Designing a minibinder against a viral Macro domain

The target is the Macro domain of replicase polyprotein 1a from porcine epidemic diarrhea virus.

Target sequence: KNVDFYQGDFSDLVKLPCDFVVNAANEKLSHGGGIAKAIDVYTKGMLQKCSNDYIKAHGPIKVGRGVMLEALGLKVFNVVGPRKGKHAPELLVKAYKSVFANSGVALTPLISVGIFSVPLEESLSAFLACVGDRHCKCFCYGDKEREAIIKYMDGLVDAIFKEALVDTT

Starting binder sequence: MVTLEELVEIVRKEIEKNPEEFEEVKKEIKEIGNVTPEEIEELKKIVKEKVREKNEEERKKNGGLFKPMSFKELLKYLKKLLKKLKKKFKKKK

The two are predicted to dock like this:
Amino acid sequence: KNVDFYQGDFSDLVKLPCDFVVNAANEKLSHGGGIAKAIDVYTKGMLQKCSNDYIKAHGPIKVGRGVMLEALGLKVFNVVGPRKGKHAPELLVKAYKSVFANSGVALTPLISVGIFSVPLEESLSAFLACVGDRHCKCFCYGDKEREAIIKYMDGLVDAIFKEALVDTT
Amino acid sequence: MVTLEELVEIVRKEIEKNPEEFEEVKKEIKEIGNVTPEEIEELKKIVKEKVREKNEEERKKNGGLFKPMSFKELLKYLKKLLKKLKKKFKKKK
Repeated sequence: KNVDFYQGDFSDLVKLPCDFVVNAANEKLSHGGGIAKAIDVYTKGMLQKCSNDYIKAHGPIKVGRGVMLEALGLKVFNVVGPRKGKHAPELLVKAYKSVFANSGVALTPLISVGIFSVPLEESLSAFLACVGDRHCKCFCYGDKEREAIIKYMDGLVDAIFKEALVDTT
Repeated sequence: MVTLEELVEIVRKEIEKNPEEFEEVKKEIKEIGNVTPEEIEELKKIVKEKVREKNEEERKKNGGLFKPMSFKELLKYLKKLLKKLKKKFKKKK
């Protein structure tokens, strides 16, 4: 697995080399808050405009699915994750699989974290289960997500030491 | 939640991609870790602190953009760090 983790403002994150950006979207593609709003602001409102046209033509996006839209030259895969307590939790894996059905290097947040209330560690586990061997850039939008990545790095150190010391002779 | 078992599986897969770099790290750990289990835990604590410091240094260089080391970068850093810590052991005799 070749996964890099980042945290920062979207205006800095988007400069990272990638083939498409993943938006943690809702079913109506209403980009009013969080990372969805940050992406739309970066596209000067064009992502919302394209999204409105798409919804008018095709209706809402089913949970676990997504749509690739392009706004101001930025390819955005808008994926809809489940809400904790409302949707089946296995739809989170389906959402990540829909992301990784697209070829190329993804720049992606953790899906369903935040207002959708899926715990960060649960989303991270689903992400790692679905990413396979792909090169992927995962970003965190806040300090709690950064602390979770730091704990993940500590865990990697523990696992490296465990593997290095397997032979007790 | 990401468990230690999941982390071990991740590490095993990454080791397959970087076998020579891991073997170098393993050698350095074993050379320092010929001491008590308590000293291994203290070593791990120091290593984790240094990894956190390195990641923070890189964040400041990147204008606040947090980019923790990749697995390959972590192995390279661990090799360098462990060699430095081993030198301290030899100075103590």

All structures and binding outcomes here are computed predictions, not measurements.

1. What happens when the binder takes the mutations p.Met1Asn and p.Val8Met? Met1 only grazes the target, while Val8, in the first helix, rests on target Ala159. The variant is predicted to bind about as well as the starting design, which is kept. Met8 extends to target Lys162 and Glu163, but reaching these charged side chains seems to add little.

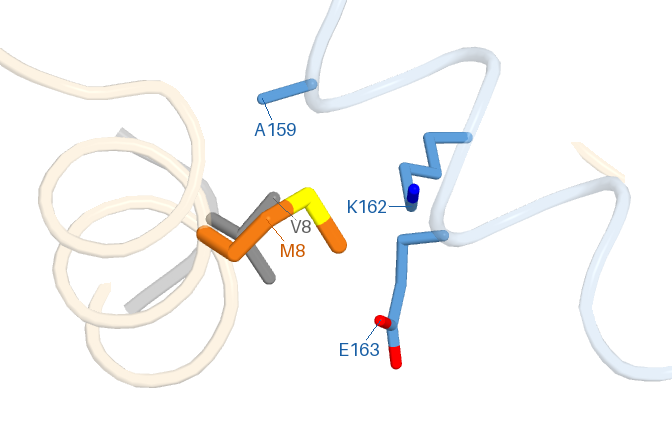
The mutation p.Val8Met, with the old side chain in gray, the new one in orange, and target Ala159, Lys162 and Glu163 in blue. Only one of the repeated predictions is pictured each time, with dashes for its possible hydrogen bonds; a bond that most other predictions lack is treated as absent in the text.

2. How do p.Ile10Lys and p.Lys67Met fare? Ile10 brushes target Leu128, Tyr152 and Leu156, and Lys67, in the loop after the third helix, lies against target Tyr6. The predicted effect is neutral, and neither is retained. Lys10 settles on Leu128 and Met67 keeps Tyr6, so that loop contact apparently needs no charge.

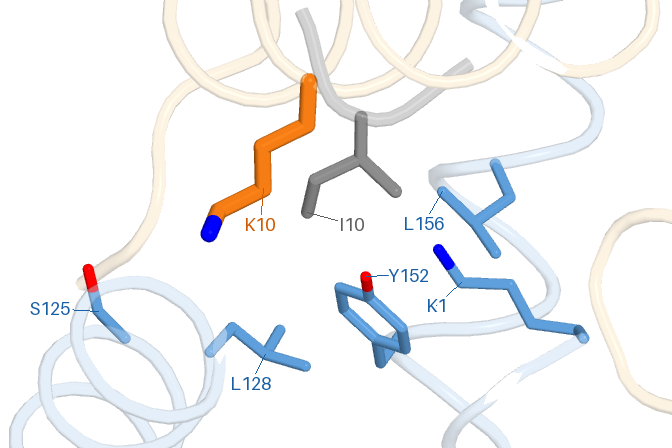
The mutation p.Ile10Lys near target Leu128, Tyr152 and Leu156.

3. What about p.Lys17His, p.Phe22Leu and p.Met69Trp? Lys17 forms a salt bridge with target Asp133, Phe22 in the second helix covers target Glu163 and Ala164, and Met69 skims target Met153. The predicted effect is probably negative, so the starting design stays. His17 and Leu22 have no stable partners, and Trp69 adds no contact. Losing the bridge, the aromatic packing or both may be responsible.

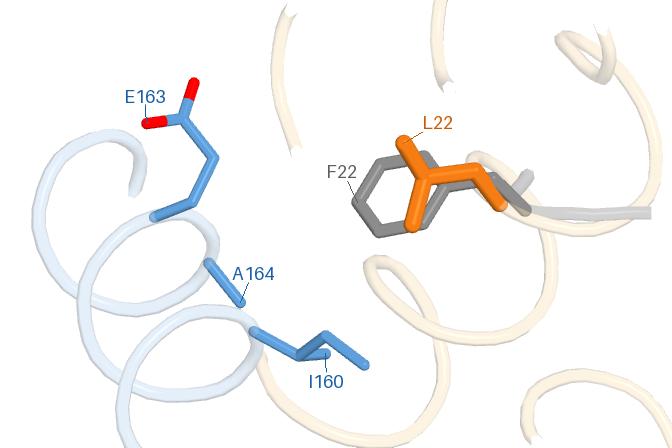
The mutation p.Phe22Leu beside target Ile160, Glu163 and Ala164.

4. Where do p.Leu4Asp, p.Glu6Tyr, p.Leu43Val and p.Phe66Met lead? Leu4 and Glu6 hardly reach the target, Leu43 meets target Phe161, and Phe66 contacts target Gln7, Arg146 and Ile149. The variant comes out level in the prediction and is set aside. Tyr6 gains target Ala129 and Val43 keeps Phe161. Met66 loses Arg146 but preserves a backbone hydrogen bond with Gln7, which may matter more than the ring.

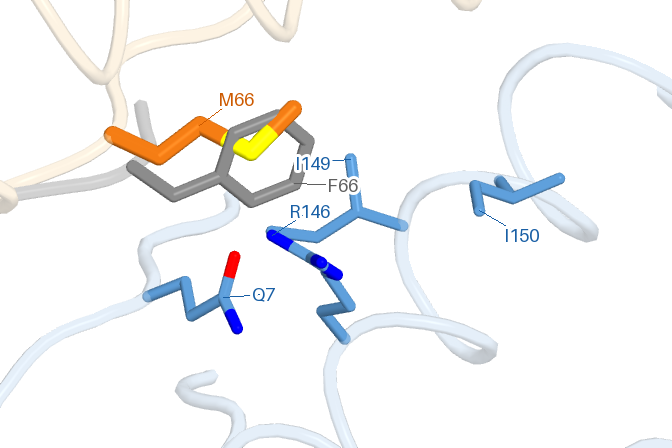
The mutation p.Phe66Met with target Gln7, Arg146 and Ile149.

5. What follows from p.Arg12Lys and p.Lys67Phe, where Arg12 pairs with target Glu163 and Lys67 leans on target Tyr6? Predicted binding hardly moves, and the starting design remains. Lys12 still touches Glu163 without the salt bridge, while Phe67 adds target Asp4. Either both changes are minor or they cancel.

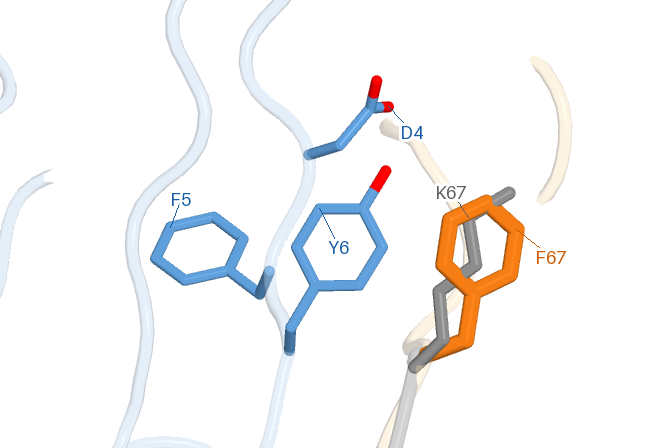
The mutation p.Lys67Phe alongside target Asp4, Phe5 and Tyr6.

6. And if p.Lys67Phe comes with p.Val11Ile, p.Glu21Asp and p.Phe71Ile? Val11 touches target Ala159 and Ile160, Phe71 also touches Ile160, and Glu21 has no lasting contact. The predicted effect is again neutral, and nothing carries forward. This time Phe67 bonds to the backbone of target Phe5 and reaches target Cys140 and Ile149. Losses elsewhere, including binder Phe66 leaving target Arg146, may offset that closer fit.

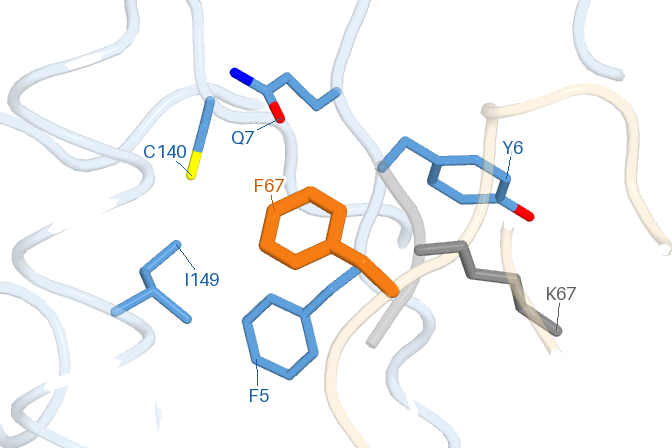
The mutation p.Lys67Phe among target Phe5, Tyr6, Cys140 and Ile149.

7. What do p.Arg12Lys, p.Val51Ile and p.Leu65Gly do? Arg12 bridges to target Glu163, Val51 grazes target Met153 and Val157, and loop residue Leu65 sits on target Leu13. The prediction is essentially unchanged, so the starting design stands. The bridge disappears and Gly65 makes only glancing contacts, suggesting that neither original interaction is essential here.

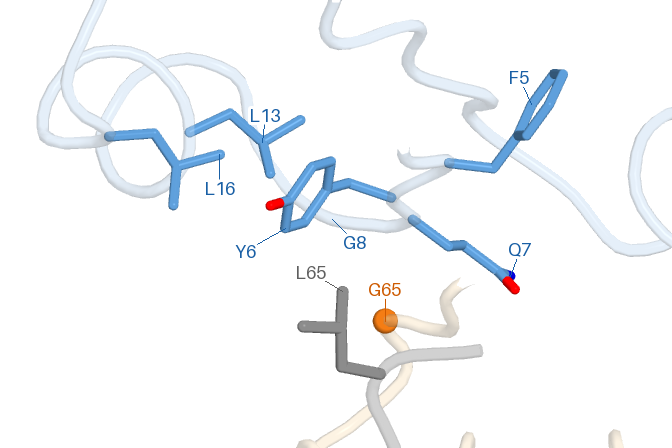
The mutation p.Leu65Gly near target Tyr6, Gln7 and Leu13.

8. How does the binder respond to p.Arg59Tyr and p.Pro68Phe? Arg59, in the third helix, lies near the likewise positive target Arg146, and loop residue Pro68 touches target Phe5 and Met153. This variant is predicted to bind far better and becomes the best design so far. Tyr59 rests against target Gln7 and Arg146. Phe68, which has the amide hydrogen that proline lacks, forms a backbone hydrogen bond with Phe5 and adds contacts with target Tyr6, Cys140, Arg146 and Ile149. Filling this largely hydrophobic site plausibly explains the gain, though relief of charge repulsion could contribute.

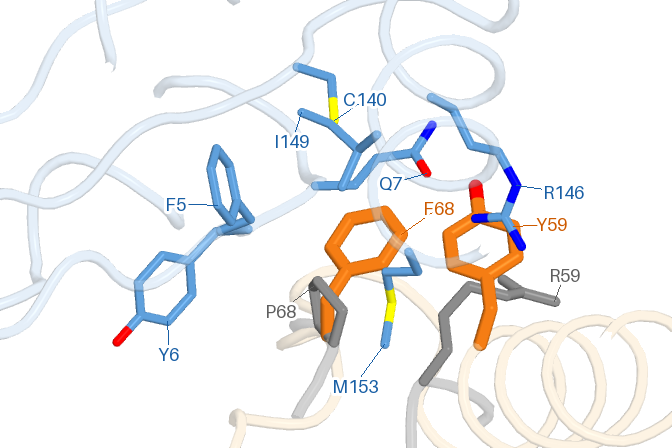
The mutations p.Pro68Phe and p.Arg59Tyr with target Phe5, Gln7, Arg146, Ile149 and Met153.

9. On this new background, what comes of p.Lys26His, p.Lys30Asn and p.Leu65Trp? Lys26 contacts target Ala164, Lys30 brushes it, and Leu65 now spans target Tyr6, Leu13 and Leu16. The variant ties in the prediction and is not kept. His26 hydrogen-bonds to the Ala164 backbone, while Trp65 retains only Leu13, so extra bulk seems to buy no extra packing.

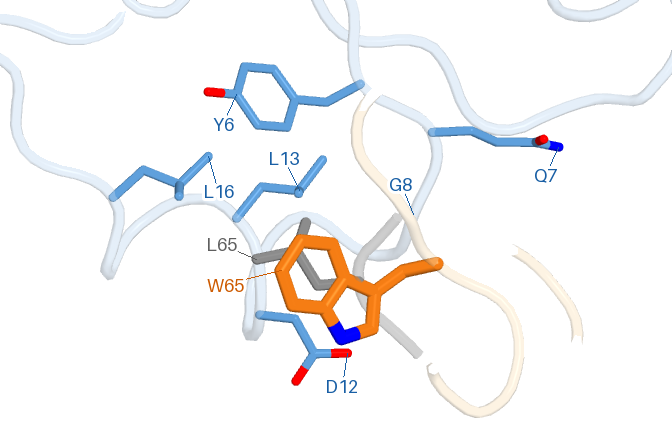
The mutation p.Leu65Trp beside target Tyr6, Leu13 and Leu16.

10. What would you expect from p.Met1His and p.Phe68Thr? Met1 skims the target helix around Glu122, and Phe68 sits among target Phe5, Ile149 and Met153. The variant comes out far behind in the prediction and is dropped. His1 gains contact with Glu122. Thr68 keeps the backbone bond but touches only Phe5 and Met153, which suggests that the bond cannot replace a large nonpolar side chain.

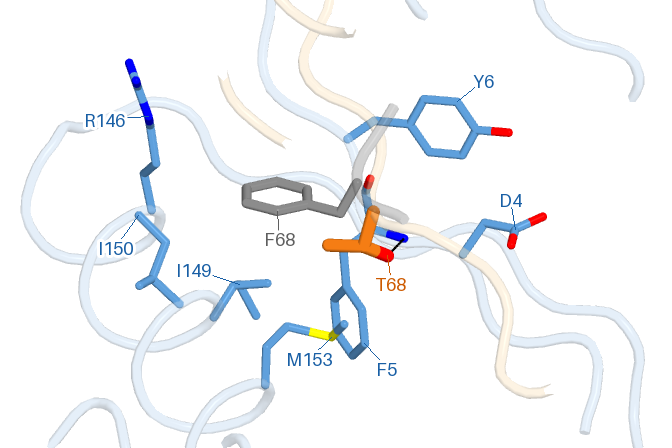
The mutation p.Phe68Thr among target Phe5, Arg146, Ile149 and Met153.

11. What of p.Ile29Phe, p.Phe68Met and p.Met69Val? Ile29 lies on target Phe161 and Leu165, Phe68 occupies the same site as before, and Met69 meets target Met153. Predicted binding is about the same, leaving variant 8 the best design so far. Phe29 adds target Ala164 and Val69 keeps Met153. Met68 reaches target Phe5, Arg146, Ile149, Ile150 and Met153, so a long, flexible hydrophobic chain can apparently stand in for the ring.

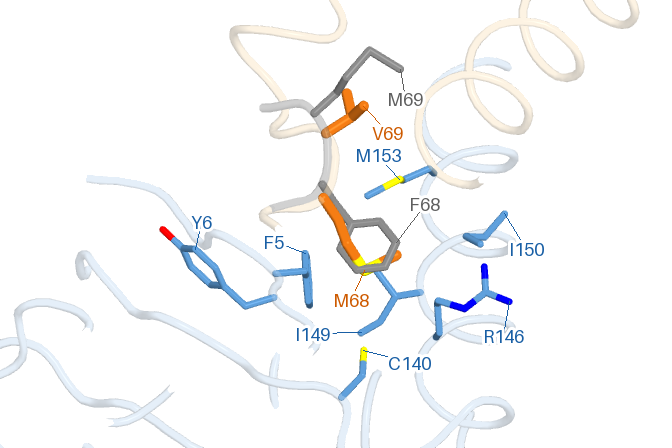
The mutations p.Phe68Met and p.Met69Val with target Phe5, Ile149, Ile150 and Met153.

12. How do p.Arg12Lys, p.Phe22Glu, p.Asn55Ser and p.Gly64Lys add up? Arg12 and Phe22 both engage target Glu163, whereas Asn55 and Gly64 make only faint contacts. The predicted effect is neutral, and none is adopted. Lys64 forms a salt bridge with target Asp12, perhaps compensating as Lys12 gives up its bridge and Glu22 loses contact with the target.

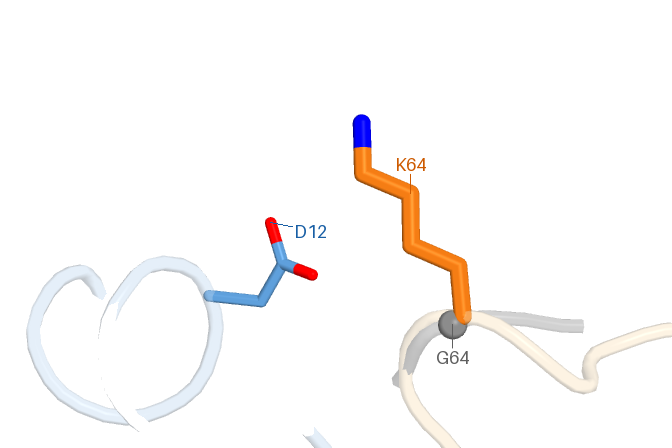
The mutation p.Gly64Lys next to target Asp12.

13. What happens with p.Val47Ile, p.Tyr59Lys and p.Leu65His? Val47 rests on target Val157 and Phe161, Tyr59 on target Gln7 and Arg146, and Leu65 on target Tyr6, Leu13 and Leu16. The variant comes out slightly ahead in the prediction and is now the best design so far. Ile47 keeps its partners, His65 retains only Leu13, and Lys59 puts positive charge back near Arg146. Binder Arg52 gains a salt bridge with target Glu147, but the contacts do not clearly explain the gain.

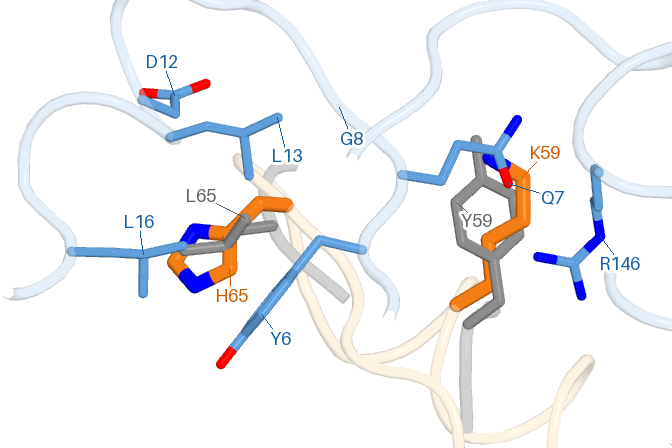
The mutations p.Leu65His and p.Tyr59Lys with target Gln7, Leu13 and Arg146.

14. Where do p.Arg52Ser, p.His65Val and p.Phe68Val take this design? Arg52 engages target Glu147 and Ile150, His65 touches target Leu13, and Phe68 spans the site from target Phe5 to Met153. The variant is predicted to bind far worse and is discarded. Val65 broadens its contacts, but Ser52 loses the salt bridge and Val68 loses target Tyr6, Arg146 and Met153. An underfilled site is a likely cause, with the lost bridge possibly adding to it.

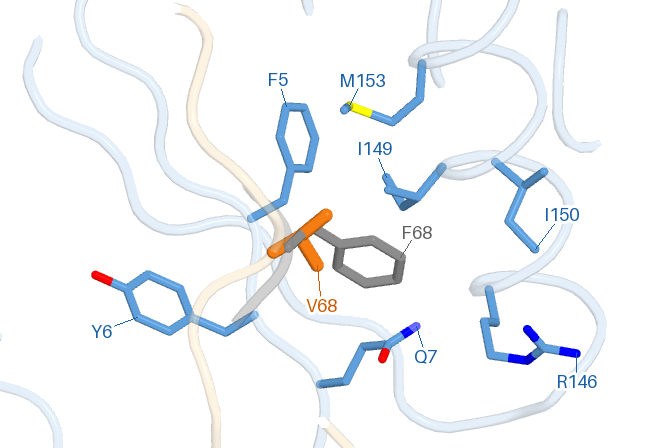
The mutation p.Phe68Val among target Phe5, Tyr6, Ile149 and Met153.

15. What results from p.Glu6Gln, p.Phe22Trp, p.Ile47Val and p.Lys59Tyr? Glu6 grazes target Ser125, Phe22 covers target Glu163 and Ala164, Ile47 meets target Val157 and Phe161, and Lys59 neighbors target Arg146. The prediction shows no real difference, so variant 13 stays. Gln6 hydrogen-bonds to Ser125, and Tyr59 regains its packing. Trp22 reaches target Ile160 while binder Leu74 loses it, so gains and losses may balance.

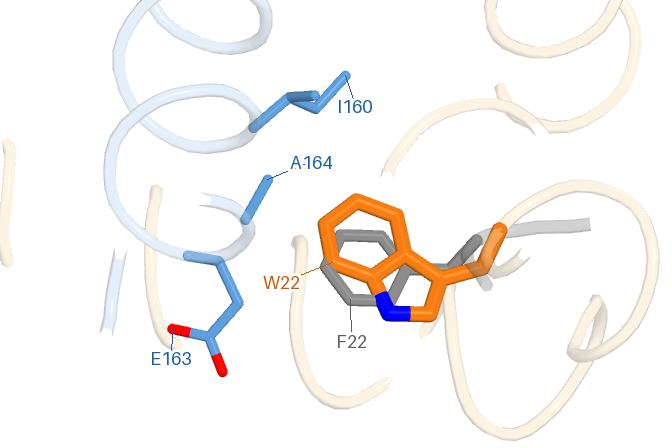
The mutation p.Phe22Trp beside target Ile160, Glu163 and Ala164.

16. And if p.Glu6Gln, p.Ile47Val and p.Lys59Tyr come instead with p.His65Val, at the loop position touching target Leu13? The predicted effect is positive, making this the best design so far. Gln6 again bonds to target Ser125, Val47 keeps its partners, Tyr59 lies on target Gln7 and Arg146, and Val65 contacts target Asp12 and Leu13. Only binder positions 22 and 65 differ from variant 15, so a compact nonpolar Val65, the retained Phe22 or both probably tip the balance.

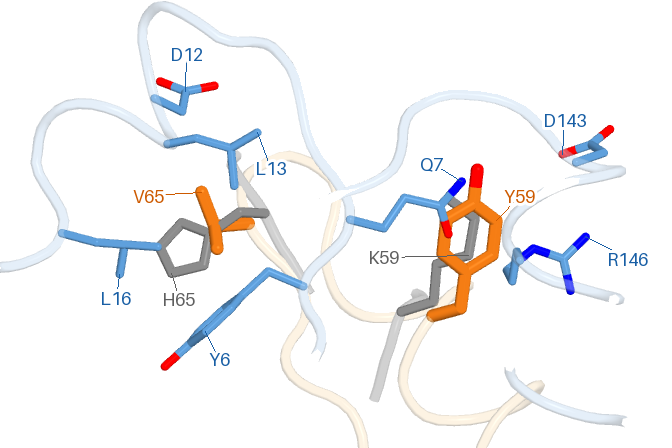
The mutations p.His65Val and p.Lys59Tyr with target Gln7, Asp12, Leu13 and Arg146.

17. How about p.Gln6Lys, p.Arg12Lys and p.Lys48Met? Gln6 bonds to target Ser125, while Arg12 and Lys48 form salt bridges with target Glu163 and Asp158, respectively. The variant is predicted to bind worse and is not carried forward. Lys12 and Met48 stay in contact, but all those polar links vanish. Since earlier variants tolerate Lys12, the cost more likely comes from position 6, position 48 or the combined losses.

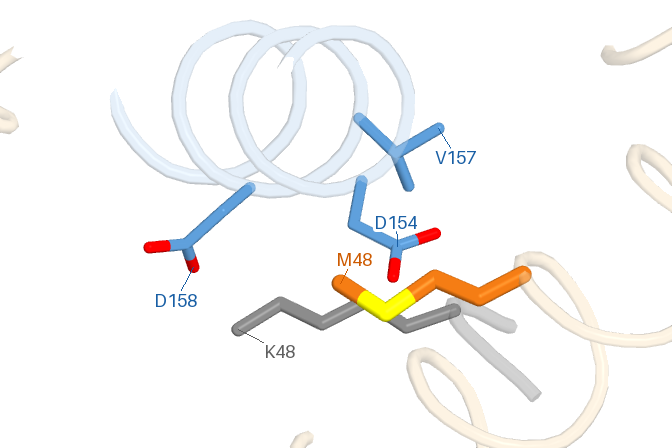
The mutation p.Lys48Met near target Asp154, Val157 and Asp158.

18. What do p.Leu7His, p.Lys17Asp and p.Phe68Val bring? Leu7 lies against target Tyr152 and Gly155, Lys17 bonds to the backbone of target Lys1, and Phe68 fills its usual site. The predicted effect is strongly negative, and variant 16 remains. His7 gains a hydrogen bond to the Tyr152 backbone, but Asp17 faces the like charge of target Asp133, and Val68 loses target Tyr6 and Arg146. Repulsion and lost packing may both contribute.

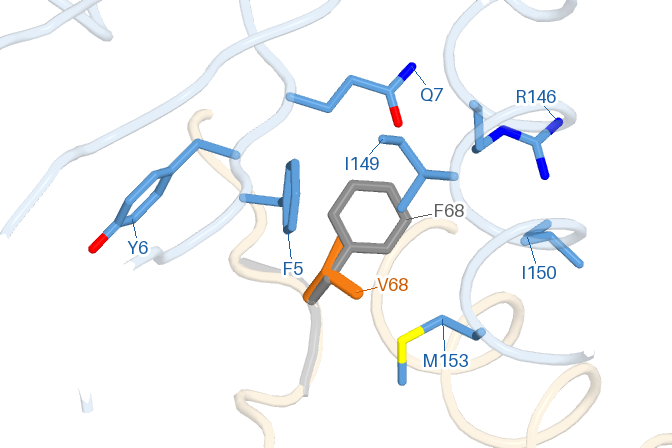
The mutation p.Phe68Val with target Phe5, Tyr6, Arg146 and Ile149.

19. What is the effect of p.Val2Thr and p.Phe68Ser? Val2 nestles against target Leu124, Ser125 and Leu128, and Phe68 against target Phe5, Tyr6, Arg146, Ile149 and Met153. The variant comes out behind in the prediction and is set aside. Thr2 makes no lasting contact, and Ser68 holds only Phe5, with its backbone bond intact. Both mutations replace nonpolar surface with a hydroxyl, and either could account for the decline.

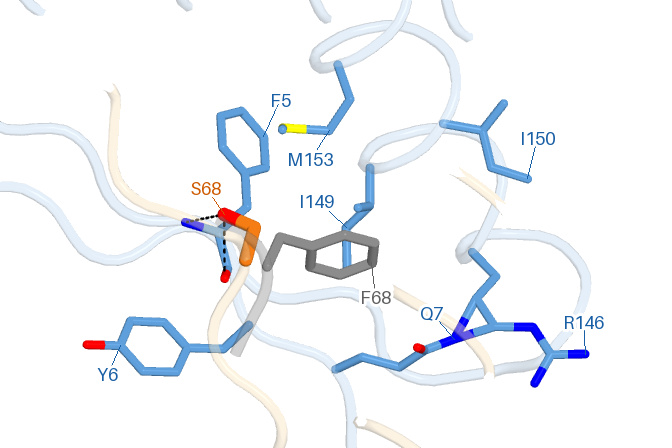
The mutation p.Phe68Ser among target Phe5, Arg146, Ile149 and Met153.

The best design overall is variant 16, which is predicted to bind far better than the start and carries p.Glu6Gln, p.Arg59Tyr, p.Leu65Val and p.Pro68Phe.

Final sequence: MVTLEQLVEIVRKEIEKNPEEFEEVKKEIKEIGNVTPEEIEELKKIVKEKVREKNEEEYKKNGGVFKFMSFKELLKYLKKLLKKLKKKFKKKK

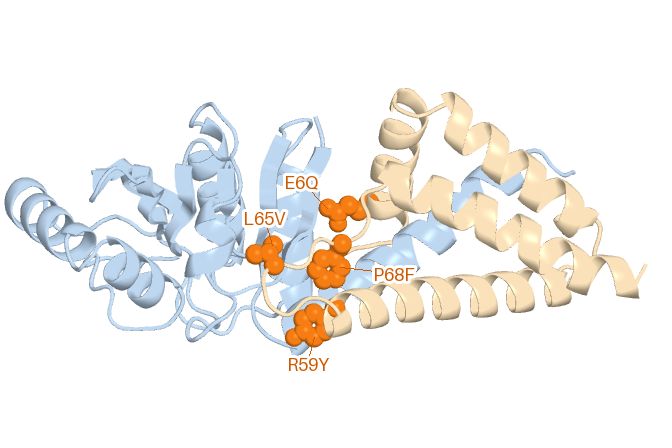
The final complex, with the target in pale blue, the binder in pale orange and the side chains that differ from the start as orange spheres.

So what does this target want from a binder? The predictions chiefly favor a loop whose positions 66 and 68 pair with the backbone of target Gln7 and Phe5, with a large hydrophobic side chain at 68 reaching target Arg146, Ile149 and Met153. Phenylalanine suits it, and methionine appears tolerated. Nearby, the favored combination has valine at 65 and tyrosine at 59, although neither is tested alone and lysine at 59 also appears in a slightly improved variant.

Along the binder's helices, the modelled interface rests on nonpolar residues at 11, 29, 43, 47, 71, 74 and 78, gathered around target Ile160 and Phe161. At its edges, the predictions favor keeping polar partners such as binder Gln6 for target Ser125 and binder Lys48 for target Asp158. They weigh against proline or a short side chain at 68 and, less certainly, against an acidic residue at 17 or a polar one at 2.